# Fitting a helical minibinder to a three-helix bundle domain

A phenylalanine stands out from the target's surface, flanked by aliphatic side chains and bordered by a glutamate and several arginines. The target is a three-helix bundle dimerization domain-containing protein from the Terrabacteria group, and its partner here is a 74-residue minibinder. All structures and all effects on binding come from a model's predictions, not from measurement.

Target sequence: MTAESTASNHVLMPSSDEIRRLEELPDRLAQRFPAISTWTITTIVHEVHHGFDGRPVREFVPLLVERVAARQLVSAVR

Starting binder: SEYERAKRESNAEAREIERQMARAVRRHLRAIRARGGSERRIRELFEYGRYLIRELRELNRADLREYRRELAAQ

Computed backbone of the complex, before any changes:
Amino acid sequence: MTAESTASNHVLMPSSDEIRRLEELPDRLAQRFPAISTWTITTIVHEVHHGFDGRPVREFVPLLVERVAARQLVSAVR
Amino acid sequence: SEYERAKRESNAEAREIERQMARAVRRHLRAIRARGGSERRIRELFEYGRYLIRELRELNRADLREYRRELAAQ
């Protein structure tokens, strides 16, 4: 177990910029998937984002969340 | 063809994002080393960077497959 300390976890926490970018995703995805409610899209974005909890290198999390969520939404409408 | 043009453009975008990811991983590695981080933490971060790139590549391939499917349905 690393005691690299609680301070190391600061870079693992979502920044305000990450949170802001994630909040924009449901509306953007709803434009691509009009048959799916914004409620359902928001739920999927949240679930995918949860998979990145605690991981480092957060700069690409919103990009990856959007692409993974879009892939799931494509599957849902097929 | 339209698909081949889209494939070239998508692959170029993915390569640029991969370069950005590699730079970010190097920044994080430098920060860990500056703080005296363990070799295990360094190895774990390096492997996570590889995972991110692999995931981006898989997502890029899946997006292109879906686009090809859309074109065939027109």

The binder lays two helices across the site. On helix 1, I17, Q20, M21 and A24 surround the target's phenylalanine, F60. Helix 2 runs from the target's R55–P56–V57 loop past R67 and R71 to R78. Each round makes a mutation in the current lead, the best binder so far, beginning with the starting sequence.

## The edges of the site and the binder's loop

Round 1 tests E13Q, which makes the design less likely to bind, by the model. E13, on binder helix 1, forms a salt bridge with target R67, whereas Q13 has no stable partner. Glutamine keeps nearly the same shape but drops the negative charge, so the charge is probably what matters. The starting design remains the lead.

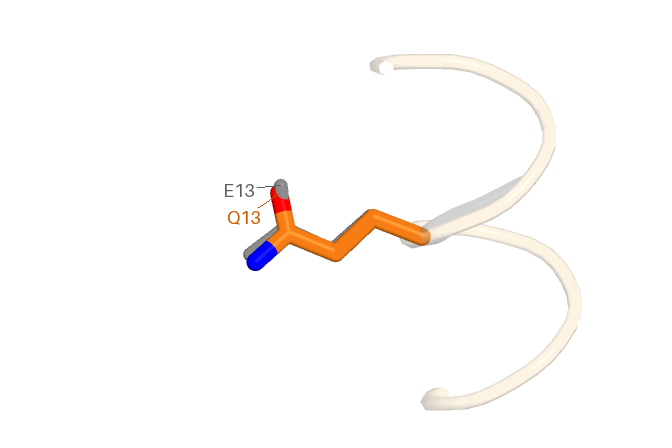
E13Q, with the old binder laid onto the new pose, the old side chain gray and the new one orange; target residues, blue in close-ups, are too distant to appear here. The close-ups each come from a single predicted structure, whose polar contacts are dashed; the text goes by what most predictions agree on, which may be fewer bonds.

In round 2, L45I leaves the predicted likelihood of binding about the same. Either side chain rests against target P56 from helix 2, suggesting that this contact tolerates a change in branching. Elsewhere, binder H28 gains packing against target E59, while binder V25 loses target V57 and binder R27 loses its salt bridge to E59. The lead keeps L45.

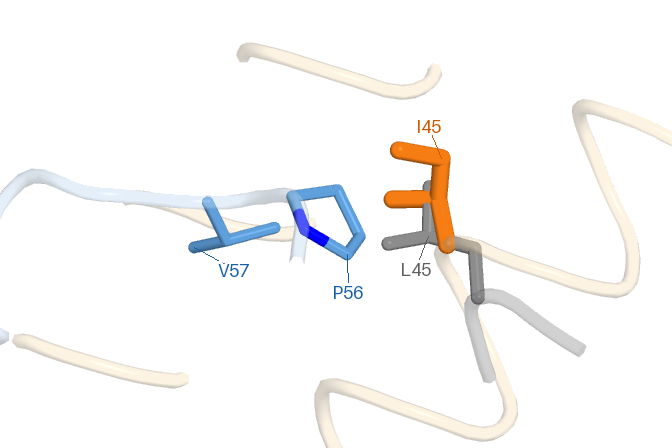
L45I beside target P56 and V57.

With G36P in round 3, the model finds binding less likely. Position 36 lies in the loop joining the binder's helices, and neither residue holds a contact with the target, so contacts do not explain the result. Glycine can adopt backbone angles that proline cannot, and the turn may need them. G36 stays.

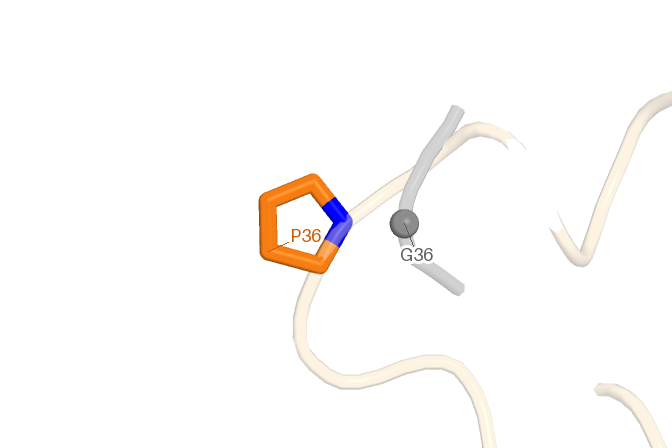
G36P, with the old binder laid onto the new pose and no target residue near enough to draw.

## The hydrophobic center and its charged border

Round 4 introduces L52I, and the design is far less likely to bind, by the model. On helix 2, L52 packs against target V57; isoleucine meets target L64 instead. Binder L56 also picks up L64, while binder M21 loses it and binder V25 loses V57. Isoleucine branches closer to the backbone, which seems to upset the packing across both helices. The swap tolerated at position 45 is thus rejected at 52.

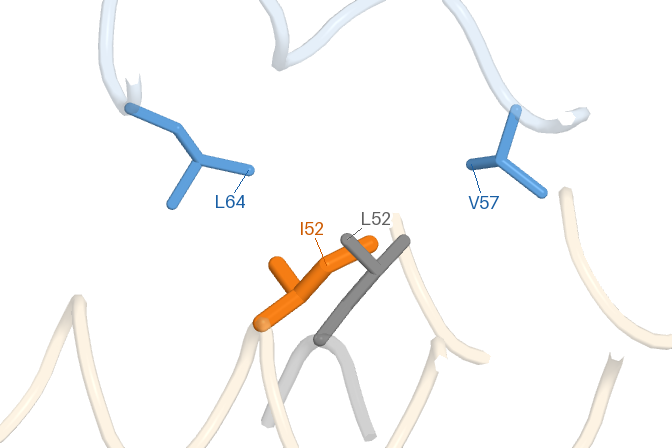
L52I with target V57 and L64.

A24H, in round 5, makes binding far less likely in the prediction. A24 on helix 1 sits against target F60, and with histidine there the model cannot place the binder reliably. A methyl group lets a helix approach an aromatic ring closely, and the larger, more polar imidazole probably has no room. Alanine is retained.

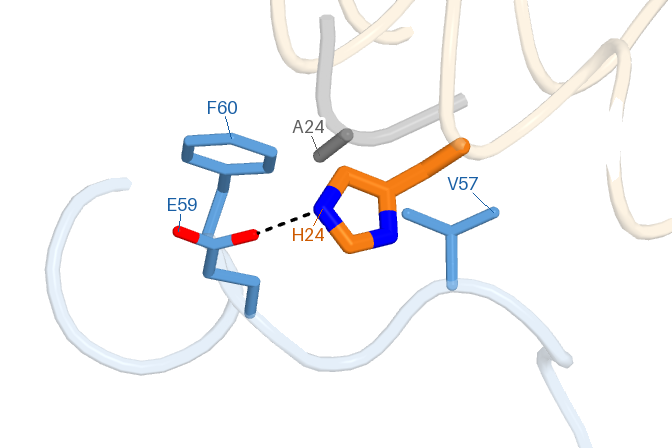
A24H with target V57, E59 and F60.

The model rates round 6's mutant, R27Y, less likely to bind. R27 on helix 1 pairs with target E59, but tyrosine finds no lasting contact. Binder H28 also loses its hydrogen bond to E59, and binder V25 and E66 part from target V57 and V74, respectively. A neutral ring cannot replace the charge pair, which may help seat the surrounding residues. The lead is unchanged.

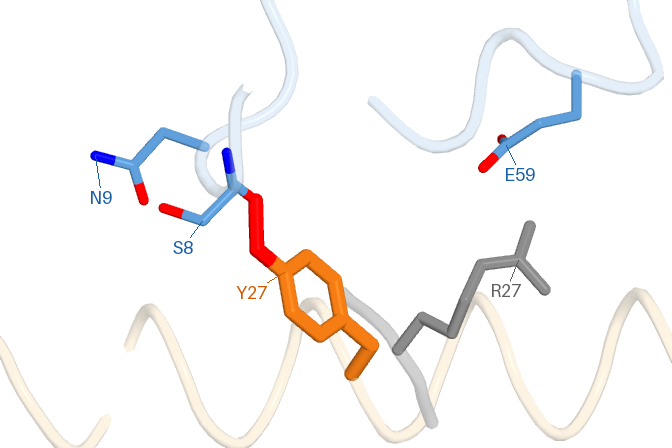
R27Y with target S8, N9 and E59.

Round 7 tries E13M, which lowers the modelled likelihood of binding. The salt bridge to target R67 disappears, and methionine makes no steady contact in its place. Binder A62 now touches target R71, but binder R65 also comes near that like charge. With a polar and a nonpolar replacement both falling short, lost charge is the simplest shared explanation. E13 stays.

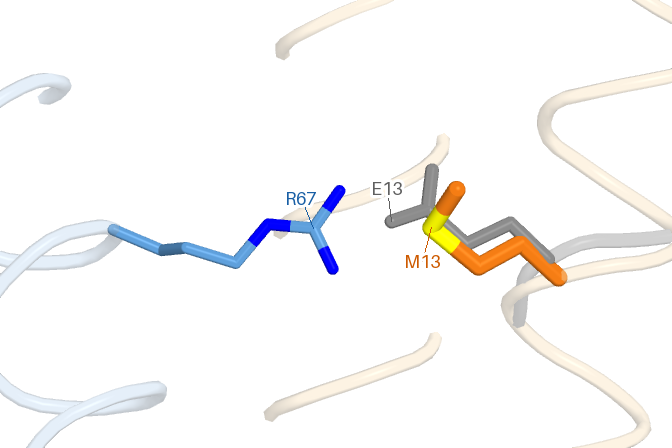
E13M near target R67.

In round 8, L52A yields a design that the model considers far less likely to bind. Leucine reaches target V57, whereas the alanine variant has no dependable bound arrangement. Cutting the side chain back to a methyl group presumably leaves a gap in the hydrophobic center, and the mutation is dropped.

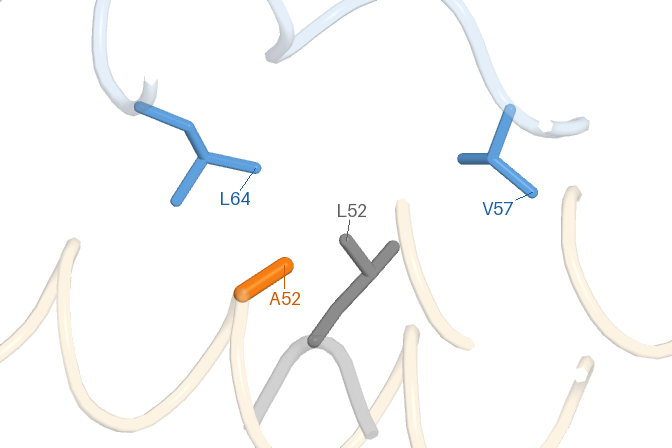
L52A with target V57 and L64.

Binding is predicted to be less likely with D63H, the mutation of round 9. D63 on helix 2 only grazes target R67, and histidine makes no persistent contact. Attraction between opposite charges does not require tight packing, so even a loosely placed aspartate may be useful beside this arginine. The lead retains D63.

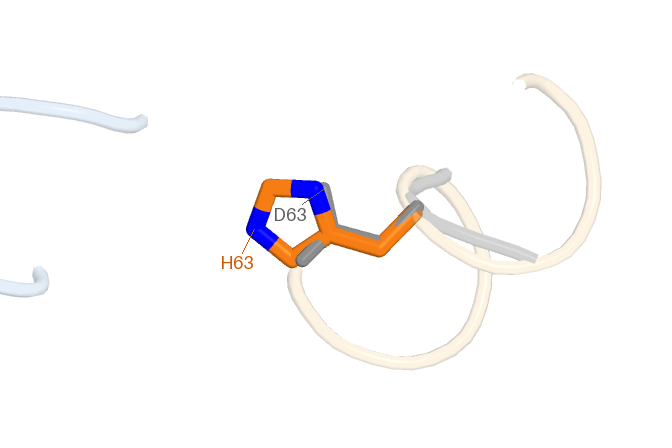
D63H, with the old binder laid onto the new pose and no target residue within drawing range.

Round 10 tests L52Y, and by the model binding becomes far less likely. In place of a complex with leucine against target V57, the prediction offers no trustworthy placement. Tyrosine adds a rigid ring and a hydroxyl that is costly to bury. Together with isoleucine and alanine, it suggests a space closely matched to leucine's size and shape. L52 remains.

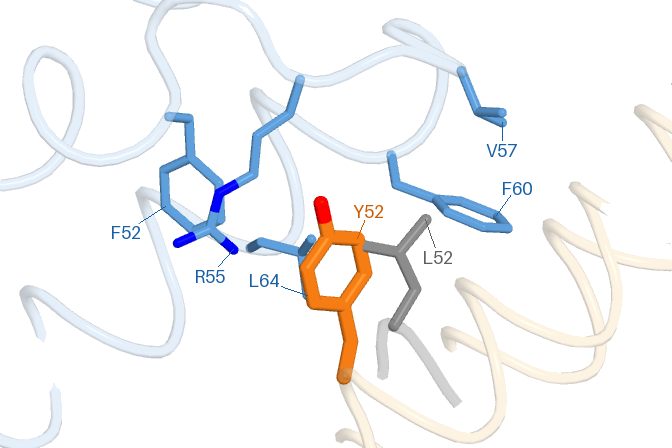
L52Y among target F52, R55, V57, F60 and L64.

L59F, in round 11, leaves the design far less likely to bind, according to the model. L59 on helix 2 nestles against target R67, V68 and R71, where the arginines' hydrocarbon stems can join the valine in a nonpolar surface. The phenylalanine variant cannot be positioned with confidence, perhaps because its ring is too broad for that recess. It is set aside.

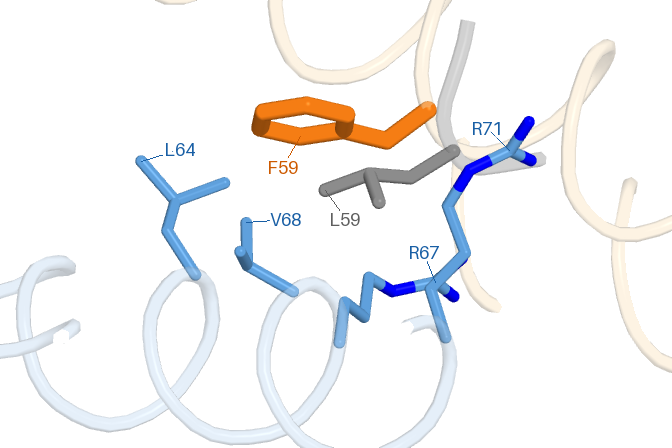
L59F with target L64, R67, V68 and R71.

## The flanks of helix 2 and the neighboring core

Round 12 introduces E58A, and the design is more likely to bind, by the model. E58 on helix 2 makes only glancing contact with target R71, and alanine has no regular partner, so the contacts do not account for the gain. Alanine favors helices and may steady the segment that carries L59. The E58A variant becomes the current lead.

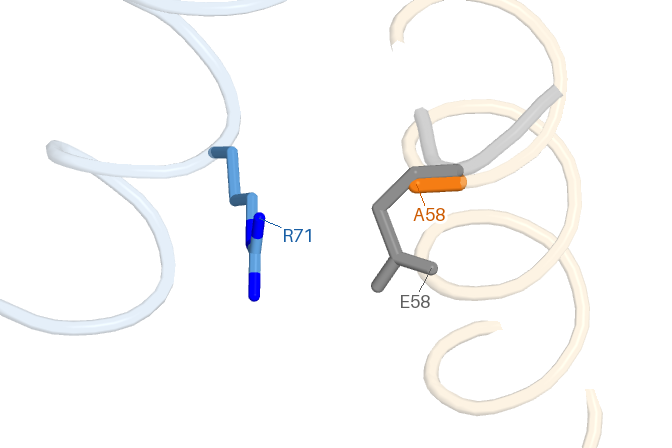
E58A near target R71.

Adding F46E in round 13 raises the predicted likelihood of binding. Neither residue at this helix 2 position engages the target consistently, leaving the cause uncertain. Glutamate might pair with nearby binder arginines, or help by making the binder less positive as it faces an arginine-rich site. The lead now carries F46E/E58A.

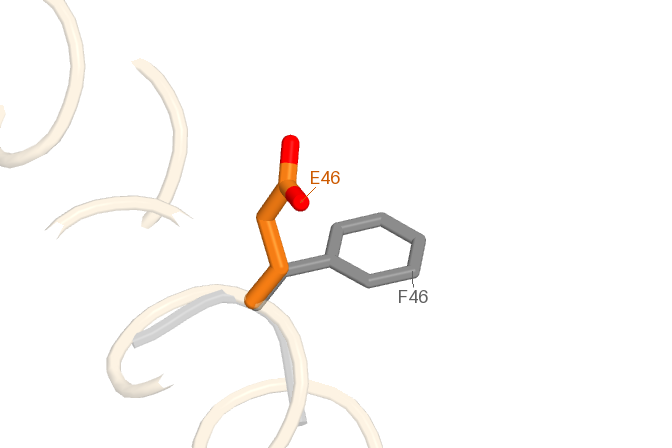
F46E, with no target residue close enough to be shown.

In round 14, the model judges M21I far less likely to bind than the current lead. From helix 1, M21 touches both F60 and L64 of the target; isoleucine keeps F60 but loses L64. Methionine's long, flexible chain apparently spans a distance that a shorter, branched one cannot. The same contact disappears with L52I, which supports its importance without proving it. M21 is kept.

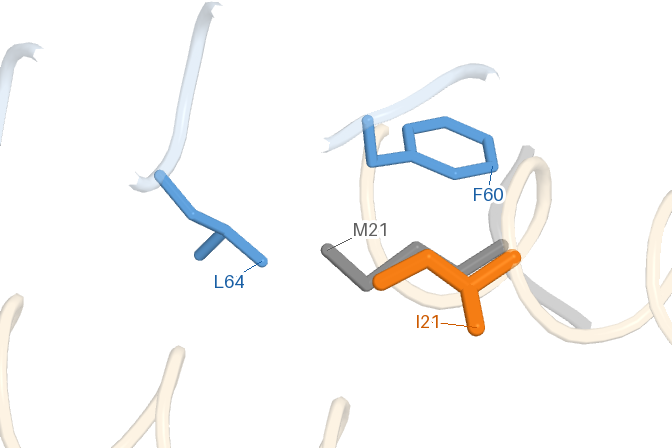
M21I with target F60 and L64.

Round 15 brings L52G, with a far lower computed likelihood of binding. Glycine has no side chain to lay against target V57, and the model settles on no convincing complex. It probably both empties the space that leucine fills and loosens helix 2. The lead stays at F46E/E58A.

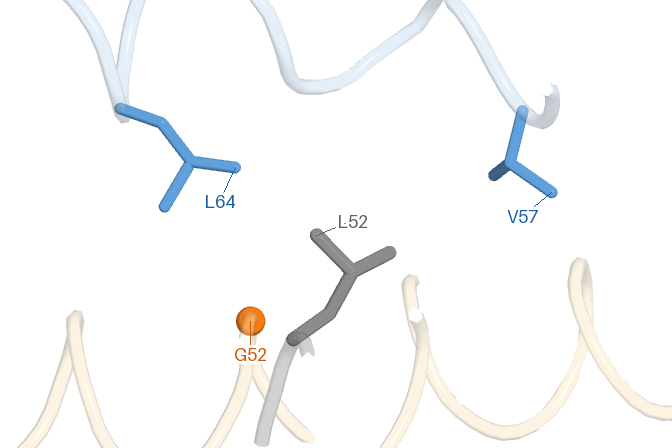
L52G with target V57 and L64.

R41A, in round 16, is about as likely to bind as the lead, by the model. Neither arginine nor alanine holds a target contact from this position early in helix 2. Binder I17 loses its packing against target L63 at no evident cost, hinting that this contact is dispensable. The mutation is not carried forward.

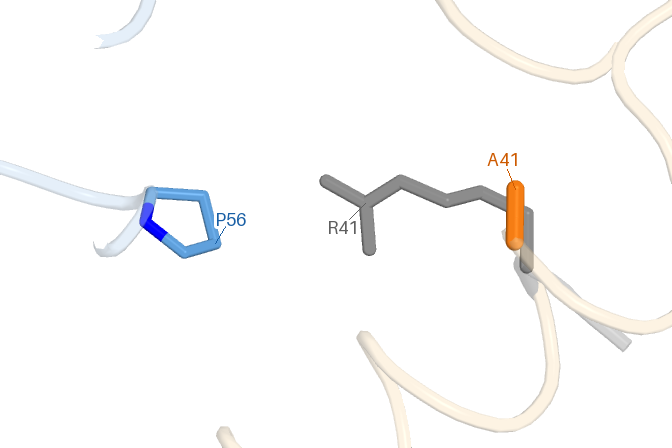
R41A near target P56.

Round 17 tests E55L, and the model finds the design more likely to bind. E55 on helix 2 has no stable target contact, whereas leucine packs against target L64. Lying between binder L52 and L59, it plausibly completes a nonpolar stripe that the charge had interrupted. Target R67 meanwhile trades its salt bridge with binder E13 for one with D63, and binder I17 loses target L63, so the gain may involve more than the new packing. E55L joins the lead.

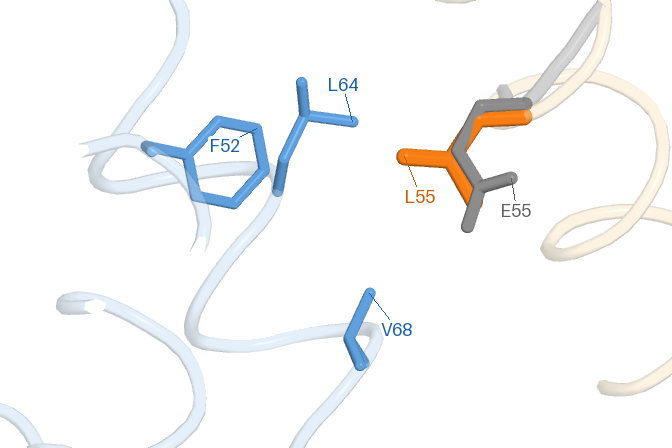
E55L with target F52, L64 and V68.

## The whole interface

The best design is F46E/E55L/E58A. By the model, it is far more likely to bind than the starting design, and its interface is predicted with confidence.

Final binder: SEYERAKRESNAEAREIERQMARAVRRHLRAIRARGGSERRIRELEEYGRYLIRLLRALNRADLREYRRELAAQ

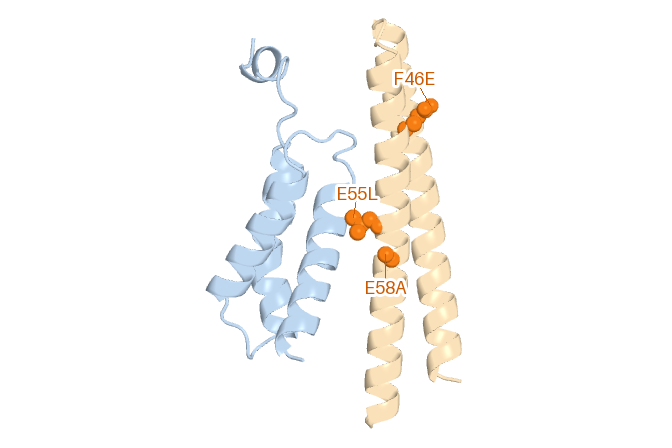
The final complex, with the target pale blue, the binder pale orange and the side chains of F46E/E55L/E58A as orange spheres.

The predictions favor a closely fitted nonpolar center. On binder helix 1, that means a small alanine at 24 against target F60 and a long methionine at 21 reaching both F60 and L64. On helix 2, it means leucines at 52, 55 and 59, facing target V57, L64 and the surface around V68, respectively. Binder position 45, against target P56, accepts leucine or isoleucine.

Around the center, the predictions favor complementary charges: arginine at binder 27 for target E59, and acidic residues at 13 and 63 near target R67, with D63 making the salt bridge in the best design. Binder E66 also pairs with target R78, although no round mutates it. Outside the direct contacts, glutamate at 46, alanine at 58 and glycine at 36 are preferred.

The changes to avoid, by the model, are bulky rings at binder positions 24, 52 and 59, isoleucine at 21 or 52, a shortened side chain at 52, proline at 36, and loss of the charges facing target E59 and R67. The largest predicted penalties all fall in the center, where a side chain needs a matching shape as well as nonpolar character.